# Designing a nanobody against a thioredoxin-dependent peroxiredoxin

The target is a thioredoxin-dependent peroxiredoxin from a Chloroflexota bacterium, possibly a single domain of it.

Target sequence: MQTLKVGDPAPEFTLPDENGNPVSLADFRGKRIVLFFYPRDNTPGCTAQACGFRDEFAVIQDKNAVVLGVSGQGAKSHQSFKAKHSLPFPLLSDEDHSVSVKYGVWGEKRFMGRLITNRSHFVIGPDGKLEDVQVGVSPGDSVKLAVSTIRGQTKVSG

Starting nanobody, numbered sequentially along the chain: EVQLQASGGGLVQAGGSLRLSCAASGSGLDIIYKAWYRQSPGKERELVAKSFGLSTTYADSVKGRFTISNDAAKNTVDLQMNSLKPEDTAVYYCNAQVADPFSDTDEVYDVWGQGTQVTVSS

Co-folded model of the target and the binder:
Amino acid sequence: MQTLKVGDPAPEFTLPDENGNPVSLADFRGKRIVLFFYPRDNTPGCTAQACGFRDEFAVIQDKNAVVLGVSGQGAKSHQSFKAKHSLPFPLLSDEDHSVSVKYGVWGEKRFMGRLITNRSHFVIGPDGKLEDVQVGVSPGDSVKLAVSTIRGQTKVSG
Amino acid sequence: EVQLQASGGGLVQAGGSLRLSCAASGSGLDIIYKAWYRQSPGKERELVAKSFGLSTTYADSVKGRFTISNDAAKNTVDLQMNSLKPEDTAVYYCNAQVADPFSDTDEVYDVWGQGTQVTVSS
């Protein structure tokens, strides 16, 4: 059982985007990445998470960072989800969940007896190392924490 | 199932402050946003504040005086109430909008905590 933590190298991957083009983690060396995993296109929670990142997209880009979304659905579903909500970032298809397993977000979380992706995000630094790891995170908390990390602020308890 | 537990109410003099806290527990559903509502006797329940990510919304009557804050680590949403007035007297309810994490419908519904009484004396 693999649990990723801040400072670990992010597991490598290559996944097709909504247009079928391969997208590799290595393509983004030198940039910071918000990589988020969500259970299913068009559910209210996944829509809220994706739209939350869309609404913060200008701030994220200003910090030389990119956003990548990952779910188990194929390119056509992602194209529709992206168009419906004007999502300005790639949606990657992990149909066999092999990348989700590497990130520790597939294999345990269930809803109504069915395995589902454990909603998560990973902020990956320009050097390929993890800077924020949130597994089992709500849509709103994901957006808040990822953007906080992008801005270089860590919220102090208190 | 998602459950909400509110606390922090009480009696305070006008001009004073209170902090309400709402702890969320349970599993299986997505929590979309969290909010505070209030209800005075004989009136309908009204939105006080709601929070999603970095976005917050406030009722005009409390803007500048109340602050909603979300603590992801404690899984709580708090309402800091400053410059309290007698008209803020109400039962305050914590609310979460929730949804099925896997269904592709737009269906959402509300979960409510038990109320906590806030009384502001003149």
């Amino acid at each position: 059982m693999q649990t990723l933590k801040v400072g670990d190298p992010a597991p490598e991957f290559t996944l097709p985007d909504e247009n079928g083009n391969p997208v590799s983690l290595a393509d983004f060396r030198g940039k910071r990445i918000v990589l988020f995993f969500y259970p299913r296109d068009n559910t209210p929670g996944c829509t809220a998470q994706a739209c939350g990142f869309r609404d913060e997209f200008a701030v994220i880009q200003d910090k030389n960072a990119v956003v990548l979304g990952v779910s188990g659905q194929g390119a056509k579903s992602h194209q529709s989800f992206k168009a419906k909500h004007s999502l300005p970032f790639p949606l990657l298809s992990d149909e066999d969940h092999s990348v989700s397993v590497k990130y520790g977000v597939w294999g345990e979380k269930r809803f109504m007896g069915r395995l589902i992706t454990n909603r998560s995000h990973f902020v990956i630094g320009p050097d390929g190392k993890l800077e924020d790891v949130q597994v089992g995170v709500s849509p709103g908390d994901s957006v808040k924490l990822a953007v906080s990390t992008i801005r270089g602020q860590t919220k102090v308890s208190g | 199932e998602v459950q909400l537990q509110a606390s922090g109410g009480g009696l305070v003099q006008a001009g004073g402050s209170l902090r309400l806290s709402c702890a969320a527990s349970g599993s299986g559903l997505d929590i979309i946003y969290k909010a505070w509502y209030r209800q005075s006797p004989g009136k309908e329940r009204e939105l006080v504040a709601k929070s999603f990510g970095l976005s917050t919304t406030y009722a005009d009557s409390v803007k500048g005086r109340f602050t909603i804050s979300n603590d992801a680590a404690k899984n709580t949403v708090d309402l800091q109430m400053n410059s309290l007035k007698p008209e803020d007297t109400a039962v305050y309810y914590c609310n979460a909008q929730v949804a099925d994490p896997f269904s592709d419908t737009d269906e959402v519904y509300d979960v409510w905590g038990q109320g906590t009484q806030v009384t502001v004396s003149s």

All structures here, and all gains, losses and ties in binding, are computed rather than measured.

## 1. F102I

The binder's F102, in CDR3, packs against target R40, R114 and I116, and its backbone hydrogen-bonds to R40. With F102I, the binder likely ranks above the starting design. Isoleucine trades the R40 contacts for target F111, and binder P101 gains a backbone hydrogen bond to target T43. A branched aliphatic side chain seems to fit here better than a flat ring. F102I is carried forward.

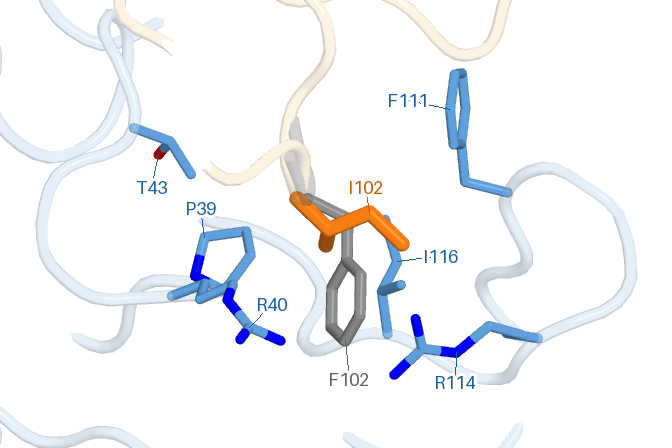
F102I, with the old side chain in gray, the new one in orange, and target residues including R40, F111, R114 and I116 in blue. In every panel, a dashed line is a polar contact in that particular model; the text counts only contacts that most of the models share.

## 2. I102T

Binder I102 rests against target F111, R114 and I116. The binder bearing I102T is predicted to stick to the target worse than the best design so far. Threonine makes only a backbone hydrogen bond to target R40. The binder also loses P101's bond to target T43 and D104's salt bridge with R40. Threonine is probably too small and polar to cover this largely hydrophobic patch.

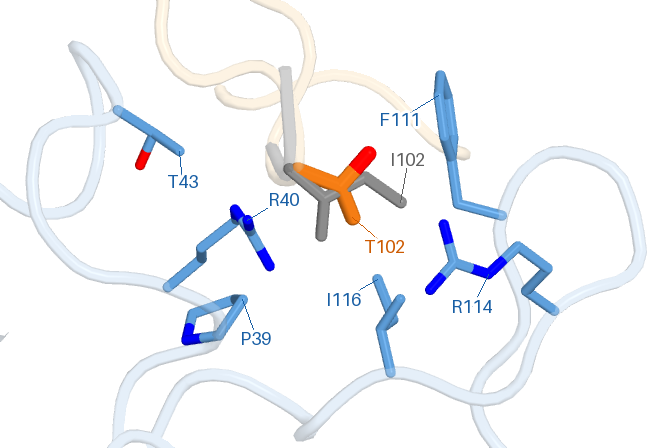
I102T beside target R40, F111, R114 and I116.

## 3. P101W

In CDR3, binder P101 packs on target F111 and I116 and bonds to T43 through its backbone. P101W makes predicted binding much weaker. Tryptophan keeps I116 but moves to target P39 and K109, while binder L29 leaves F111 and the D104 salt bridge breaks. Added bulk and the loss of proline's rigidity may both distort the loop.

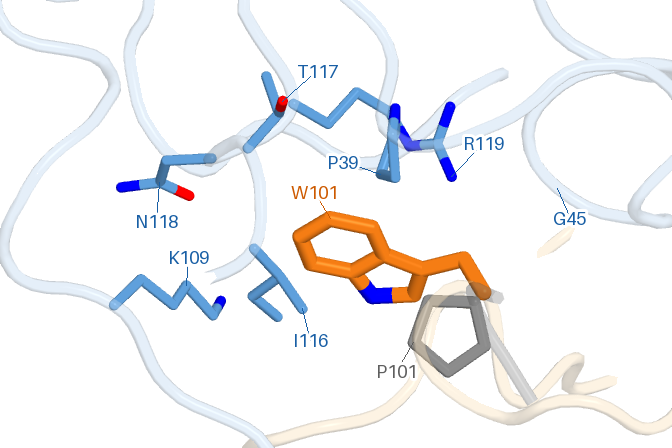
P101W among target P39, K109 and I116.

## 4. F52Y

Binder F52, in CDR2, lies across target A48, P139 and G140. With F52Y, the binder likely ranks below the best design so far. Tyrosine only grazes A48, which suggests that this nonpolar surface cannot accommodate the extra hydroxyl.

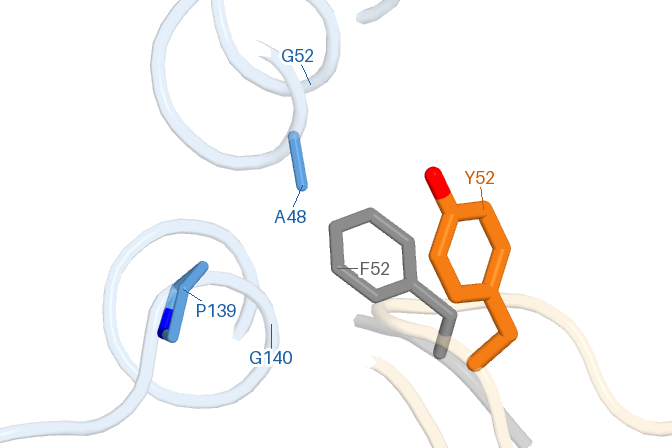
F52Y near target A48, P139 and G140.

## 5. G53A

Binder G53, also in CDR2, just brushes target G140 and K144. The binder bearing G53A is expected to hold the target better than the best design so far. The new methyl group packs on target G140 and V143, plausibly filling a small gap against the helix. G53A joins F102I.

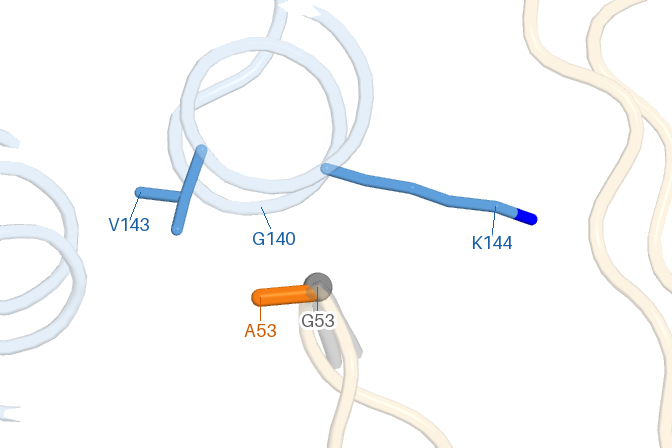
G53A with target G140, V143 and K144.

## 6. L29Y+D100P+I102L+V108L

Binder L29 in CDR1 and D100 in CDR3 both touch target F111. Binder I102 contacts target F111, R114 and I116, and in this model its backbone bonds to R40. Binder V108, later in CDR3, sits on target P44. Together, the replacements make computed binding stronger.

Y29 and P100 stay on F111, L108 stays on P44, and L102 packs on R40 in place of R114. Elsewhere, binder K34 gains a salt bridge with target D141, A72 reaches target L145 and S103 forms a backbone hydrogen bond to R40, while binder I32 leaves P44. Proline may stiffen CDR3 and remove a charge from beside an aromatic ring, but no single replacement can be credited. All four are carried forward.

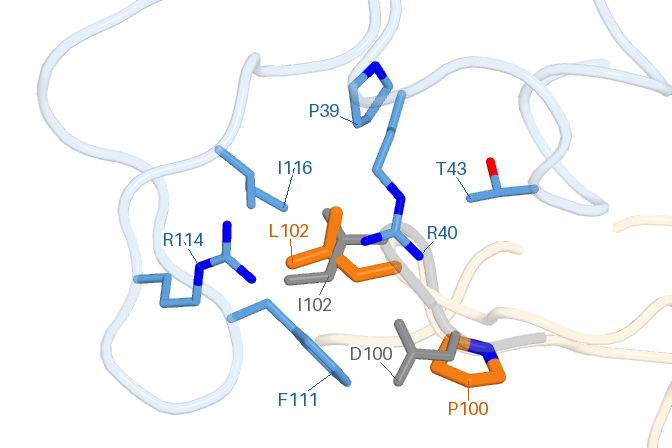
I102L and D100P around target R40, F111, R114 and I116.

## 7. D30N

Binder D30, in CDR1, packs on target G45 and forms a salt bridge with R119. With D30N, the binder likely ranks far below the best design so far. Asparagine hardly reaches either partner. Binder Y29 and A72 also lose their packing, and L102 its backbone bond. Since the two side chains are nearly the same size, the negative charge appears to be what anchors this loop.

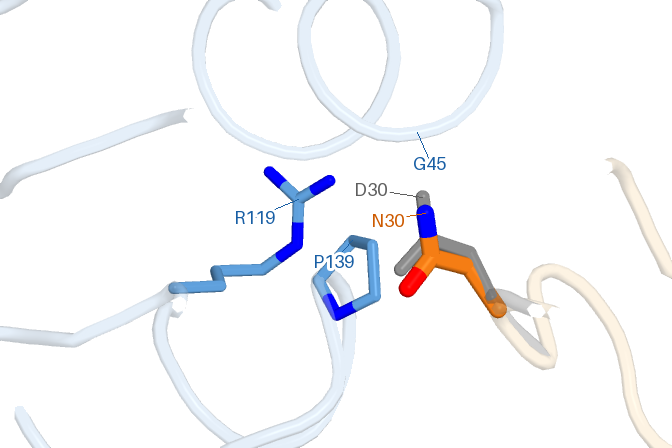
D30N facing target G45 and R119.

## 8. S103P

Binder S103, in CDR3, touches target P44 and makes a backbone hydrogen bond to R40. The binder bearing S103P is predicted to stick less well than the best design so far. Proline packs on target R40 and T43, but the bonds to R40 from binder positions 102, 103 and 104 disappear. Its restricted backbone, which lacks an amide hydrogen, probably disrupts that network.

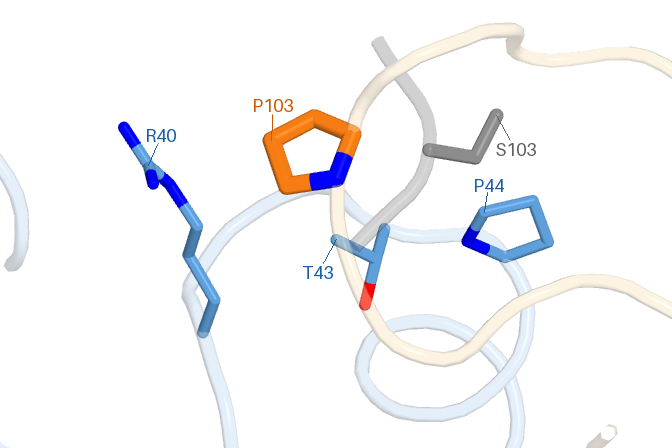
S103P next to target R40, T43 and P44.

## 9. Y29L+D104E+L108I+Y109D

Binder Y29 packs on target F111, D104 pairs with target R40, L108 rests on target P44, and Y109 in CDR3 has no lasting contact. The combination weakens modelled binding. E104 keeps the salt bridge and adds packing on R40, I108 stays on P44, and neither L29 nor D109 steadily touches the target. Binder I32 gains target P44 and G45, but S103 loses its backbone bond. These mixed changes do not single out a cause.

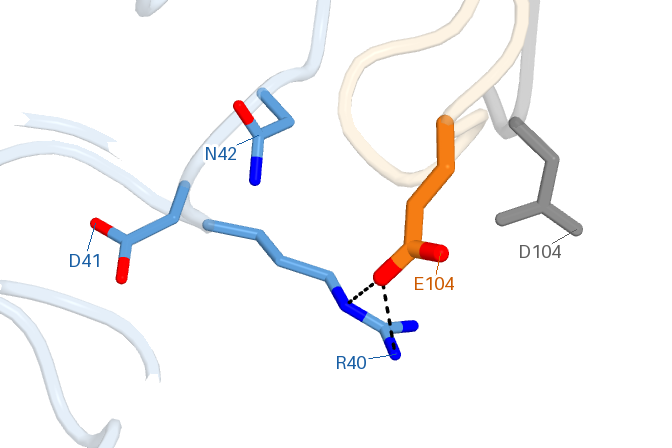
D104E with target R40, D41 and N42.

## 10. Y29L+T56A+T57E+Y109D

Of these binder residues, only Y29 has a steady partner, target F111; T56 and T57 in CDR2 and Y109 have none. With this set, the binder likely ranks alongside the best design so far, which is retained. None of the new residues holds a contact, and binder K34 loses its salt bridge with target D141, so that bridge and the Y29 packing both look dispensable. Design 9 shares Y29L and Y109D, which points tentatively to D104E or L108I as the source of its decline.

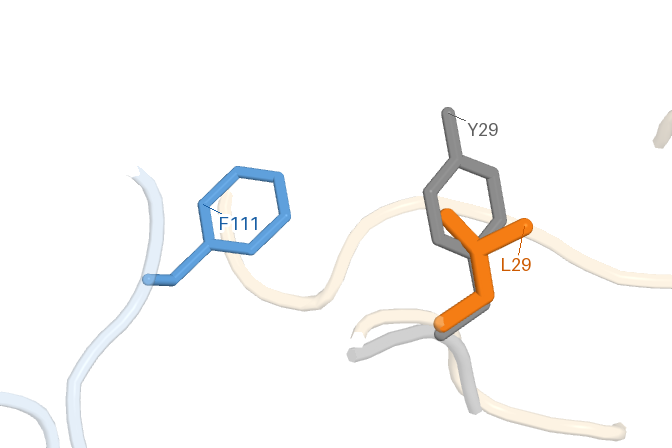
Y29L near target F111.

## 11. Y29F

Binder Y29 lays its ring against target F111. The binder bearing Y29F is expected to stick about as well as the best design so far. Phenylalanine keeps the same contact, so the hydroxyl seems to add little. Y29 stays.

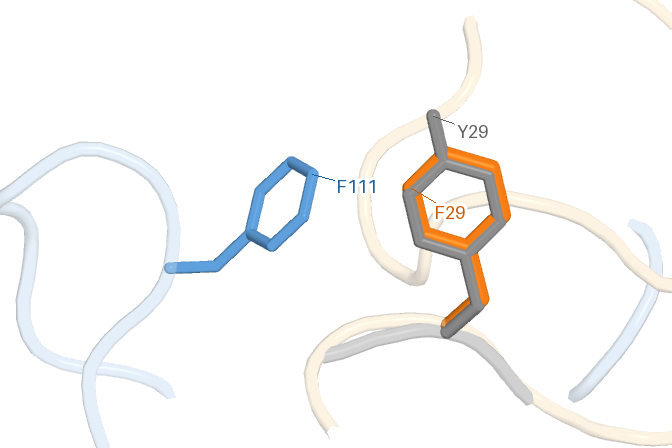
Y29F alongside target F111.

## 12. A53Q

Binder A53 nestles against target G140 and V143. A53Q makes predicted binding far weaker. Glutamine keeps G140 and hydrogen-bonds to the backbone of target A48, but loses V143. Binder F52 comes off target P139 and G140, and framework residue N70 loses its backbone bond to target K144. The longer side chain probably props CDR2 away from the helix, costing more than its new bond returns.

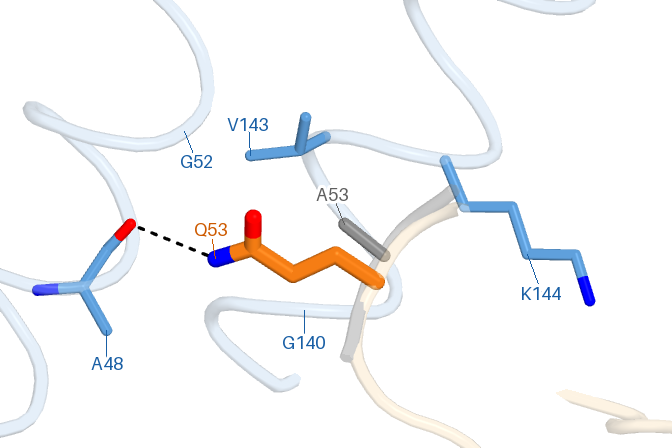
A53Q among target A48, G140, V143 and K144.

## 13. Y29L+A53G+A99S+L102F

Binder Y29 touches target F111, A53 touches G140 and V143, A99 in CDR3 touches P44, and L102 contacts R40, F111 and I116. With these replacements, the binder likely ranks far below the best design so far. S99 keeps P44, but L29 and F102 lose F111, and G53 scarcely meets the helix. Binder S103 loses its contacts, and K34 its salt bridge. Designs 1 and 5 suggest that restoring F102 and G53 contributes, though the shares cannot be separated.

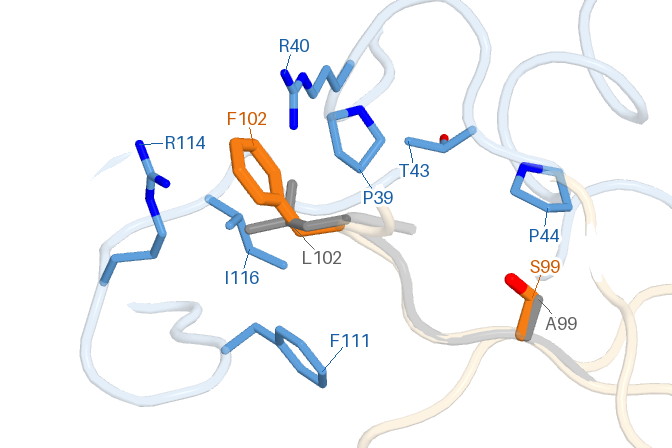
L102F and A99S around target R40, P44, F111 and I116.

## 14. I32P

Binder I32, in CDR1, now packs on target A48. The binder bearing I32P is predicted to stick far worse than the best design so far. Proline contacts target P139 instead. Binder K34 loses its salt bridge with target D141, N70 its bond to K144, and A72 its packing on L145. Such scattered losses suggest that proline bends the backbone and unsettles the fit against this helix.

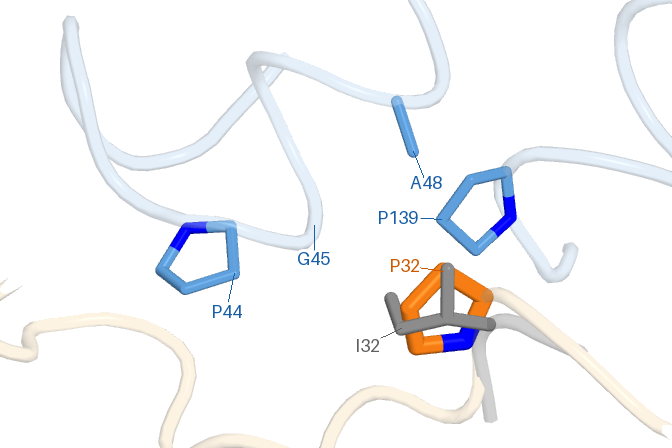
I32P near target P44, A48 and P139.

## 15. L102A

Binder L102 packs on target R40, F111 and I116 and bonds to R40 through its backbone. L102A makes computed binding weaker. Only the backbone bond survives, and binder Y29 and S103 lose their target contacts too. As with threonine, a short side chain apparently leaves the hydrophobic patch uncovered.

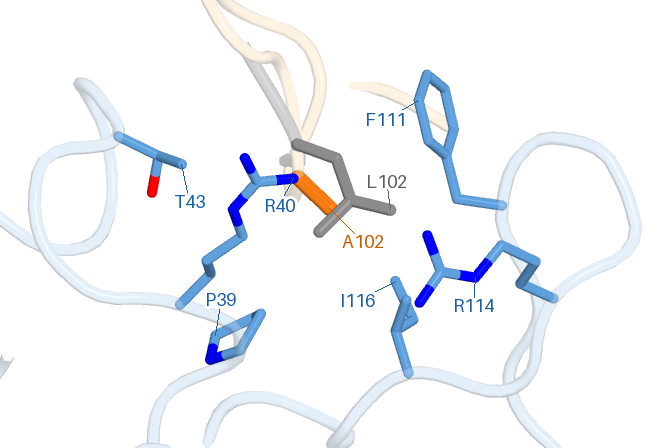
L102A beside target R40, F111 and I116.

## 16. F52N

Binder F52 covers target A48, P139 and G140. With F52N, the binder likely ranks far below the best design so far. Asparagine only skims G140, and the binder shifts on the target. Binder I32 gains target P44, but A53 leaves target V143, L54 leaves E56, and the K34 salt bridge breaks. Taken with F52Y, this suggests that the site needs a large, wholly nonpolar side chain.

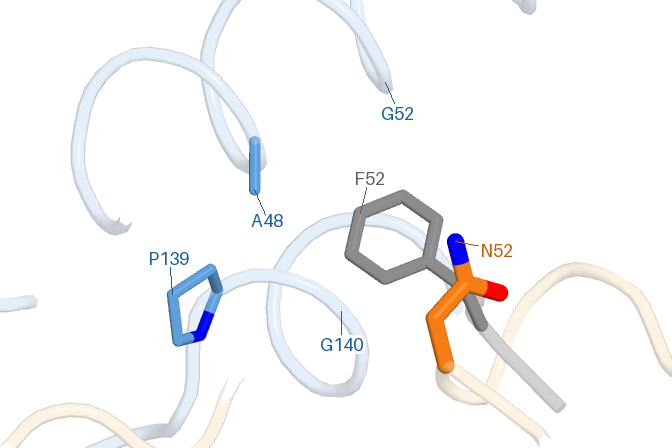
F52N near target A48, P139 and G140.

## 17. A53E

The methyl group of binder A53 sits against target G140 and V143. The binder bearing A53E is expected to stick far worse than the best design so far. The complex cannot be modelled with confidence, so its contacts are unknown. Glutamate presumably crowds the space as glutamine does, and may bury a charge as well.

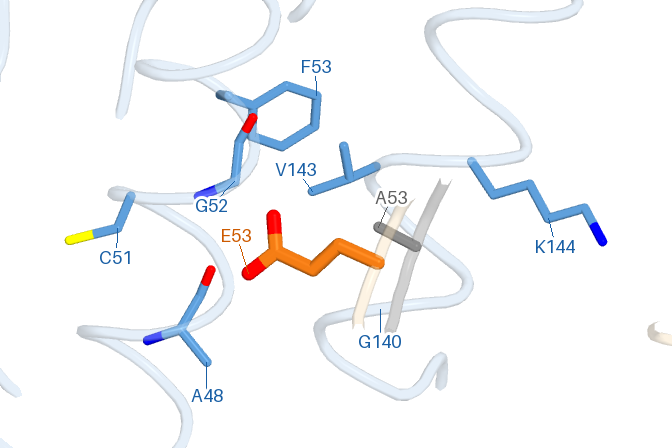
A53E laid onto the earlier design's pose, among target A48, G52, G140 and V143.

## 18. G28Q+Y29F+L54D+S103D

In CDR1, binder G28 grazes target F111 and Y29 packs on it. Binder L54, in CDR2, packs on target E56, K144 and V147, while S103 contacts target R40 and P44. Together, the replacements make predicted binding far weaker. No reliable binding arrangement emerges. Y29F alone is neutral, so suspicion falls on the others. L54D would put an acid near E56 and remove hydrophobic packing, but its effect is not isolated.

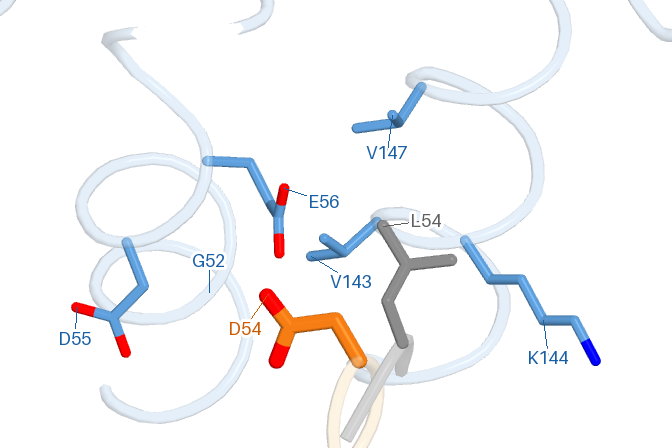
L54D laid onto the earlier design's pose, near target E56, K144 and V147.

## What the predictions favor

The best overall is design 6, which differs from the start by L29Y+G53A+D100P+F102L+V108L. Its interface is modelled with confidence, and it is predicted to bind far better than the starting nanobody.

Final sequence: EVQLQASGGGLVQAGGSLRLSCAASGSGYDIIYKAWYRQSPGKERELVAKSFALSTTYADSVKGRFTISNDAAKNTVDLQMNSLKPEDTAVYYCNAQVAPPLSDTDELYDVWGQGTQVTVSS

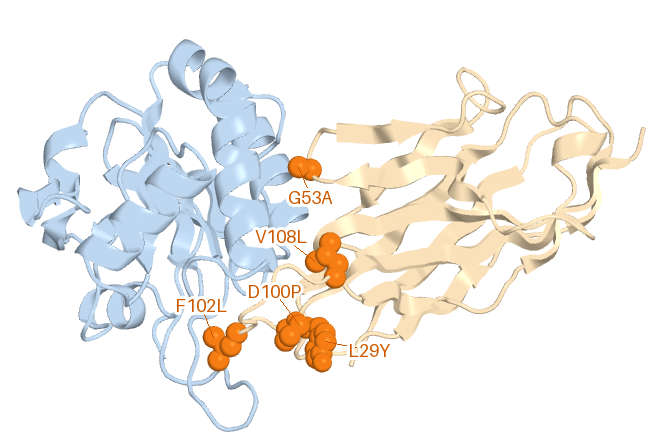
The whole final complex, with the target in pale blue, the binder in pale orange and the side chains that differ from the start as orange spheres.

Against the target's helices, the predictions favor phenylalanine at binder position 52, covering target A48, P139 and G140, and alanine at 53, where glycine seems too small and glutamine or glutamate too large. Binder I32 and L54 add nonpolar packing nearby, although L54 is never replaced alone. In CDR1, they favor the negative charge of D30 opposite target R119.

In CDR3, they favor proline at 101 and leucine or isoleucine at 102 against target F111 and I116, with S103 and D104 engaging target R40. Binder positions 29, 56, 57 and 109 appear more tolerant.

The changes to avoid are polar groups at binder position 52, long side chains at 53, short ones at 102, tryptophan at 101, loss of the charge at 30, and proline at 32 or 103.